A leucine at the very end of the target chain, a tail fiber protein, lay tucked between the first helix and first strand of a 94-residue minibinder. All structures and binding effects described here were computed, and none came from measurement.

Target sequence: MPIPGSGAISFAALRNEFGGGNPVYISDYFRGGPRVPNTGTNAGVPTGGILYLSNFRNASAATPFTFSMSPSYLTGSWAQSTQGTVSRGSTGSFSGGTGNYSITNAVVTSGQATVSRNGNNVTVSATGRNTSRIGTVQVTATDGVTTLTANINYEYSFGTPL

Starting binder: MPDFKKNRKNFKKLRKLVKDFLKEKGLKEKLWVFIHRDIVEENGEPKYVISVIAFRAEDGTLLLKDIFDEDDLKDEKSVKEILEVIKEKLEKLQ

Co-folded model of the target and the binder:
Amino acid sequence: MPIPGSGAISFAALRNEFGGGNPVYISDYFRGGPRVPNTGTNAGVPTGGILYLSNFRNASAATPFTFSMSPSYLTGSWAQSTQGTVSRGSTGSFSGGTGNYSITNAVVTSGQATVSRNGNNVTVSATGRNTSRIGTVQVTATDGVTTLTANINYEYSFGTPL
Amino acid sequence: MPDFKKNRKNFKKLRKLVKDFLKEKGLKEKLWVFIHRDIVEENGEPKYVISVIAFRAEDGTLLLKDIFDEDDLKDEKSVKEILEVIKEKLEKLQ
Repeated sequence: MPIPGSGAISFAALRNEFGGGNPVYISDYFRGGPRVPNTGTNAGVPTGGILYLSNFRNASAATPFTFSMSPSYLTGSWAQSTQGTVSRGSTGSFSGGTGNYSITNAVVTSGQATVSRNGNNVTVSATGRNTSRIGTVQVTATDGVTTLTANINYEYSFGTPL
Repeated sequence: MPDFKKNRKNFKKLRKLVKDFLKEKGLKEKLWVFIHRDIVEENGEPKYVISVIAFRAEDGTLLLKDIFDEDDLKDEKSVKEILEVIKEKLEKLQ
């Protein structure tokens, strides 16, 4: 439970939200220290100096949900003049938020490719002959509360090399 | 002056000159180089480009990716400039 925005704040409230022992060691609760994440929500909590319990109003142990695809740039080649298929994978990386992550969608937003997903893995496949397949896939993910997107860029080459 | 036939002819010439350069420098076995005309989308509009992509032949590692405006193929000066840029970049990939 986030620290209340008003009223009395106890050491028990700090311990319940951020962890720590009994007794509470208040110096553990600087922003960016072992107990309090360095987030915008916690901007009222100093990084050093004097700590007052009122510094923790609305503070929360929650960290922001983040999402990215790795690699975000997919390359490959079909080094023959015949028609061929190039497939490359990318994996979702997550942090923060609720901790309960899923990829909910992946769509080709430009170019000529197909996309499939299996759990946190996204595969971008393209077929071609003596051409390039260049474009973007947008991947959507959620932690159950917040939804974020990330792009994968793909560039595949088809044909006999020069 | 725009000339679709001239652009196509100059594109084929560029590819041949790069191929000849790769042979001259002994790079054909070391690099897989692709030069393609393509259409990409920028802000919802088609854009015609020349893609130059080079991989290390041994393991498929991407070593070079470059894009040029296809419209630059209408101008002999621009074709020569593109050729020199490509040659310089390919030579540095050793």

That leucine, target Leu162, was surrounded by binder Val18, Lys19, Leu22, Val33 and Ile35. The binder's first strand continued across the target toward its Ile134, while the second and third strands reached target Gly76, Ser77 and Glu155. The starting design served as the first running best.

## Candidate 1: Phe55Ile

The Phe55Ile variant's predicted binding fell short of the running best. On the binder's second strand, Phe55 had rested against target Gly76 and Ser77; with isoleucine, the binder could not be placed reliably. Glycine leaves a strand's backbone exposed, and a flat ring probably covered that surface better than a branched side chain.

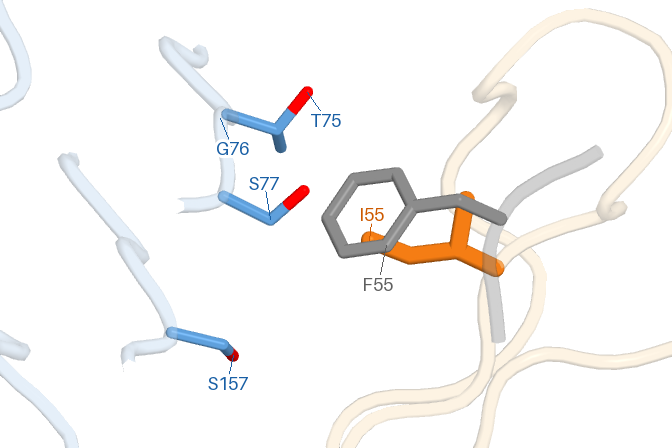
Phe55Ile is shown with the old side chain in gray, the new one in orange, and target Thr75, Gly76, Ser77 and Ser157 in blue. The close-ups each come from a single predicted structure, whose polar contacts are dashed; the discussion ignores those that don't recur across predictions.

## Candidate 2: Phe34Lys

With Phe34Lys, the binder was expected to bind less avidly. Phe34, on the first strand, had lain among target Ser77, Ala79, Ser157, Phe158, Gly159 and Pro161. No dependable complex emerged with lysine, which presumably brought a charge into an uncharged patch while giving up the ring's broad surface.

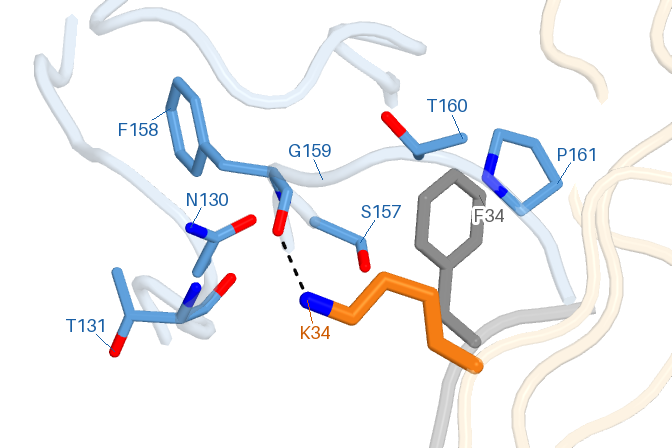
Phe34Lys is shown with target Asn130, Thr131 and Ser157 through Pro161.

## Candidate 3: Leu22Phe

Leu22Phe rendered the binder less potent in the prediction. From the first helix, Leu22 had formed part of the pocket around target Leu162, and the replacement left the binding mode uncertain. Phenylalanine is also hydrophobic, so its bulk or shape was the likelier problem.

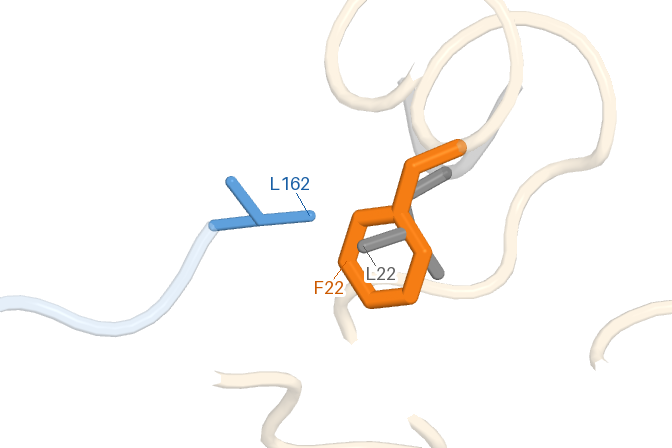
Leu22Phe is shown beside target Leu162.

## Candidate 4: Phe55Ala

Incorporating Phe55Ala was predicted to reduce affinity. The ring that had covered target Gly76 and Ser77 was gone, and the binder found no convincing position. Together with the isoleucine result, this suggested that a smaller nonpolar side chain could not stand in for phenylalanine here.

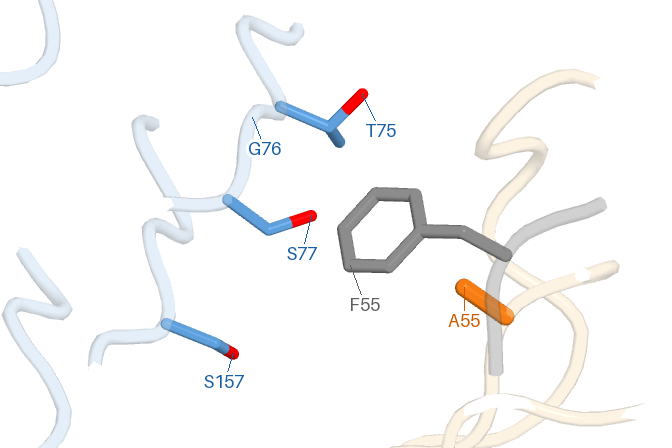
Phe55Ala is shown with target Thr75, Gly76, Ser77 and Ser157.

## Candidate 5: His36Pro

The His36Pro variant underperformed the running best in computed binding. His36, on the binder's first strand, had contacted target Asn130, Thr131 and Ser132 and hydrogen-bonded to the backbones of Thr131 and Phe158. Proline gave no trustworthy arrangement. Its side chain cannot form such bonds, and its constrained backbone may also have distorted the strand.

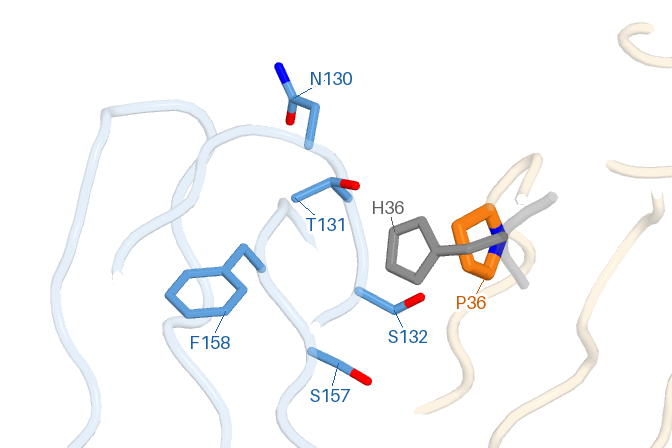
His36Pro is shown with target Asn130, Thr131, Ser132, Ser157 and Phe158.

## Candidate 6: Ile67Arg

With Ile67Arg, the binder was predicted to bind far more avidly. Ile67, on the third strand, had made no lasting contact with the target, whereas arginine formed a salt bridge with target Glu155. Its length and positive charge probably let it engage a carboxylate that isoleucine could not use.

Contacts shifted elsewhere too. Binder Asp38 gained a hydrogen bond to target Ser132, and binder Phe34 lost contact with target Phe158. Binder His36 gave up its contact with target Asn130 and its bond to the Thr131 backbone, instead touching and hydrogen-bonding to Ser157. Ile67Arg was carried forward in the new running best.

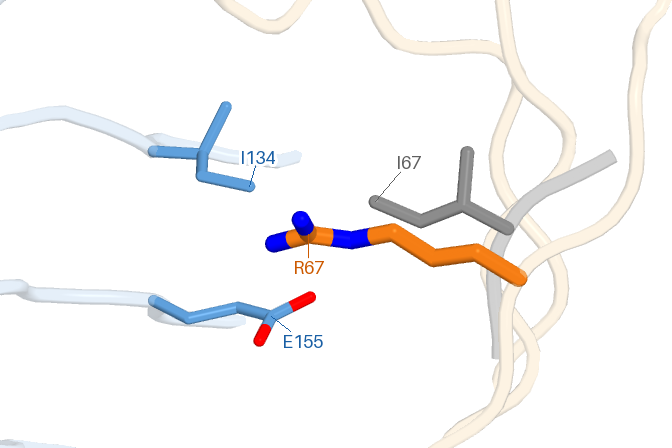
Ile67Arg is shown with target Ile134 and Glu155.

## Candidate 7: His36Glu

His36Glu left the modelled binder far less potent. In the running best, His36 had sat against target Thr131, Ser132 and Ser157, hydrogen-bonding to the last of these. With glutamate, the complex could not be modelled with confidence. A negative group that only accepts hydrogen bonds was plausibly a poor substitute for a ring that can also donate them.

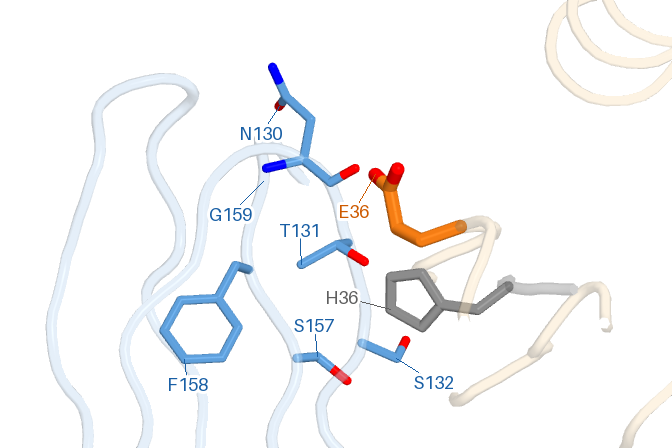
His36Glu is shown with target Asn130 through Ser132 and Ser157 through Gly159.

## Candidate 8: Val49Ile

Incorporating Val49Ile boosted predicted affinity. Val49, on the binder's second strand, had no consistent target contact, and isoleucine only grazed target Ile134. Meanwhile binder His36 left target Ser157, regaining its contact with Asn130 and its bonds to the Thr131 and Phe158 backbones. Binder Asp38 also no longer sat close to the like charge of target Glu155.

The direct contact seemed too faint to explain the gain, so the added methyl group may have acted by settling its neighbours. Val49Ile was kept, making Ile67Arg+Val49Ile the running best.

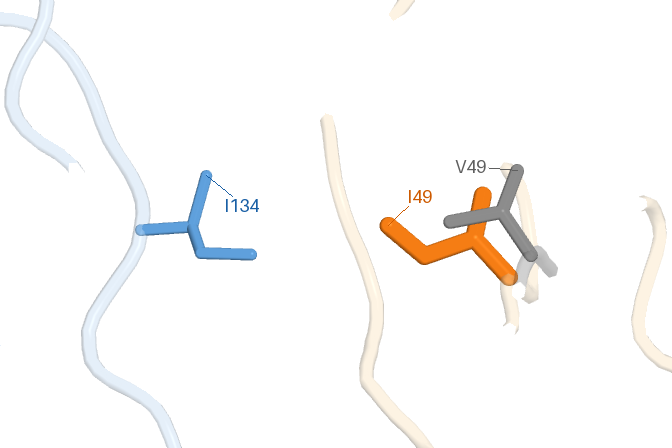
Val49Ile is shown beside target Ile134.

## Candidate 9: His36Asn

The His36Asn variant's predicted binding lagged far behind the running best. Asparagine still touched target Thr131 and bonded to its backbone, and it hydrogen-bonded to target Ser132, against which binder Asp38 now also rested. However, histidine's contact with target Asn130 and its bond to the Phe158 backbone were missing. Polarity alone was apparently not enough, perhaps because the shorter side chain could not bridge the two target segments.

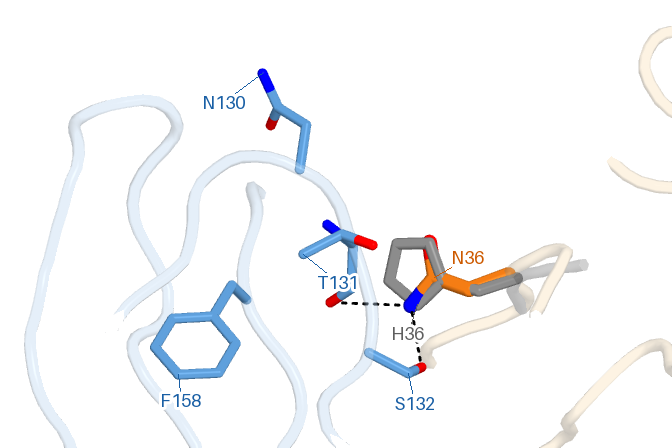
His36Asn is shown with target Asn130, Thr131, Ser132 and Phe158.

## Candidate 10: Lys28Arg

With Lys28Arg, the binder was expected to bind much as before. Lys28, in a binder loop, had hydrogen-bonded to the backbone of target Leu162. Arginine kept that bond and added some packing against the same residue, to no evident benefit. Either long, positive side chain seemed adequate, and the running best retained lysine.

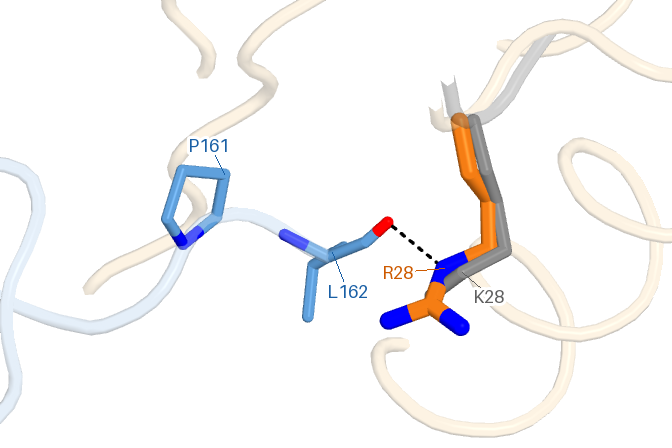
Lys28Arg is shown with target Pro161 and Leu162.

## Candidate 11: Arg37Met

Arg37Met made the binder less potent by prediction. At this first-strand position, arginine and methionine alike only brushed target Ser132, so the contacts did not explain the loss.

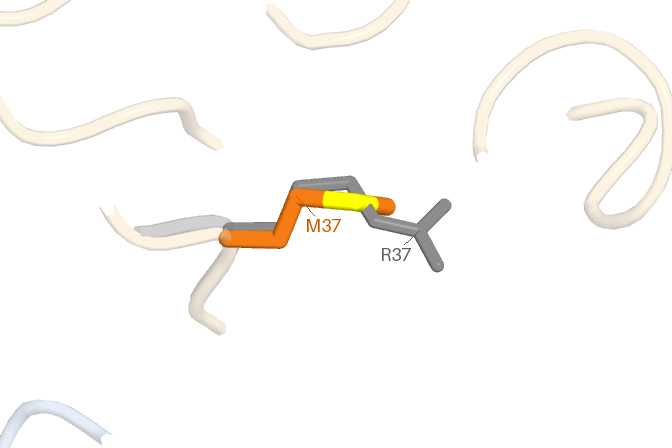
Arg37Met is shown with no target residue near enough to be drawn.

## Candidate 12: Leu62Asp

Incorporating Leu62Asp sharply reduced computed affinity. From a binder loop, Leu62 had leaned on target Tyr73 and Thr75, whereas aspartate reached only Thr75. Binder His36 and Asp38 also lost interactions with target Ser132, and Asp38 lost contact with target Ile134, although binder Phe34 picked up target Gly159. A short, charged side chain probably suited the tyrosine's surface poorly, with effects that spread across the interface.

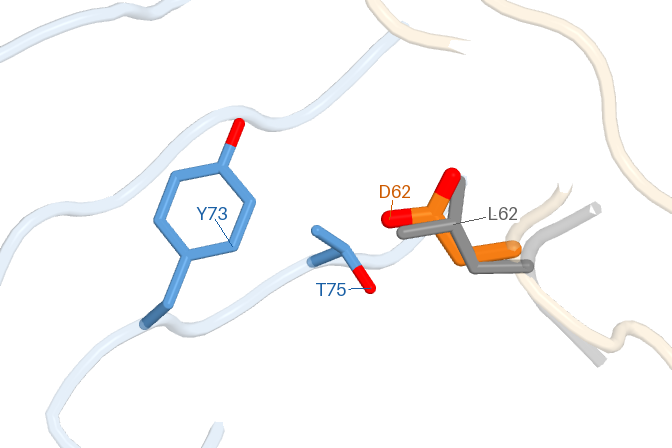
Leu62Asp is shown with target Tyr73 and Thr75.

## Candidate 13: Lys65Leu

The Lys65Leu variant was predicted to bind far more weakly than the running best. Lys65, on the third strand, had formed a salt bridge with target Glu155 in the starting design but by now lay against target Tyr73. Leucine left the binder without a well-defined placement. Lysine's reach, its positive charge near the aromatic and acidic residues, or both may have mattered.

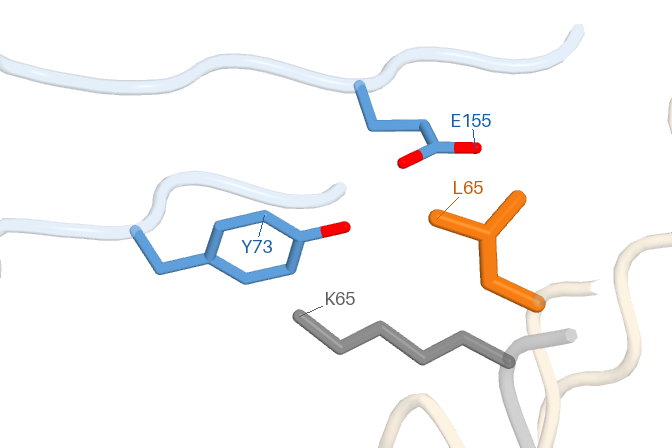
Lys65Leu is shown with target Tyr73 and Glu155.

## Candidate 14: Phe34Pro

With Phe34Pro, the binder was expected to bind much less avidly. Phe34 had been nestled among target Ser77, Ala79, Ser157, Phe158 and Pro161, and proline yielded no credible complex. As with lysine, losing the ring was a likely cause. Proline may also have disturbed the adjacent backbone hydrogen bond between binder Val33 and target Leu162.

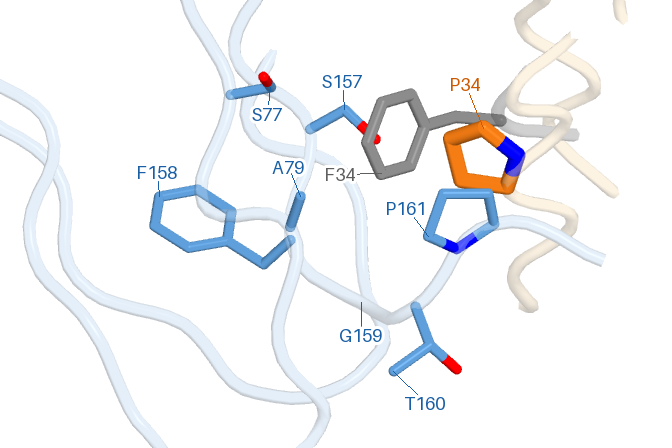
Phe34Pro is shown with target Ser77, Ala79 and Ser157 through Pro161.

## Candidate 15: His36Phe

His36Phe rendered the binder far less potent in the model. Histidine had fitted against target Asn130, Thr131 and Ser132 while bonding to the Thr131 and Phe158 backbones; with phenylalanine, no reliable fit was found. An aromatic ring alone appeared insufficient, probably because this larger one lacked histidine's hydrogen-bonding nitrogens.

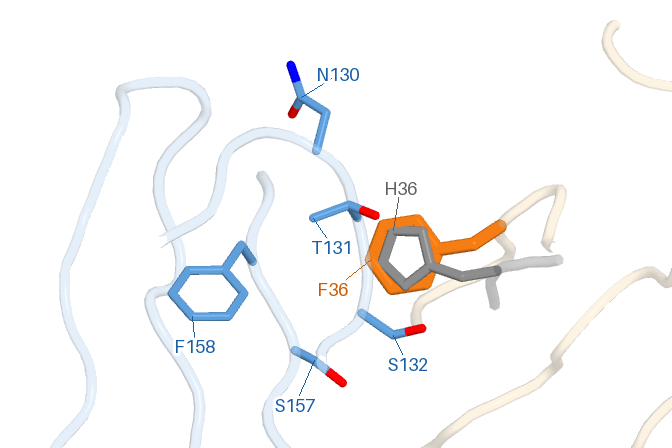
His36Phe is shown with target Asn130, Thr131, Ser132, Ser157 and Phe158.

## The resulting design

The best design overall was Ile67Arg+Val49Ile, with a confidently modelled interface and predicted binding far better than at the start.

Final binder: MPDFKKNRKNFKKLRKLVKDFLKEKGLKEKLWVFIHRDIVEENGEPKYIISVIAFRAEDGTLLLKDRFDEDDLKDEKSVKEILEVIKEKLEKLQ

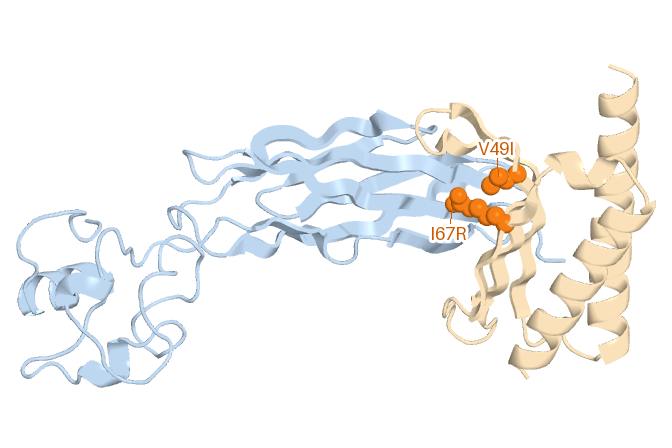
The whole final complex is shown with the target in pale blue, the binder in pale orange, and the Ile67Arg+Val49Ile side chains as orange spheres.

## What the predictions favored

The predictions favored a binder that enclosed target Leu162 in a largely aliphatic pocket, with leucine preferred to phenylalanine at binder position 22. Binder Val33 and either lysine or arginine at position 28 held the backbone of that target residue. Binder Phe34 and Phe55 supplied flat rings for the surface around target Ser77. Binder His36, linking the target Thr131 and Phe158 backbones, was preferred to every replacement tried.

The largest predicted gain came from arginine at binder position 67, opposite target Glu155, and a further one from isoleucine at position 49, near target Ile134. Beside target Tyr73, the models favored the binder's nonpolar Leu62 and long, positive Lys65. They also preferred binder Arg37 to methionine, for no clear reason.

On the binder, the predictions argued against proline at positions 34 and 36, smaller side chains at 55, and charged replacements for the nonpolar contacts at 34 and 62. They also disfavored trading Lys65 for leucine, or His36 for a residue offering only its polarity or only its aromatic character.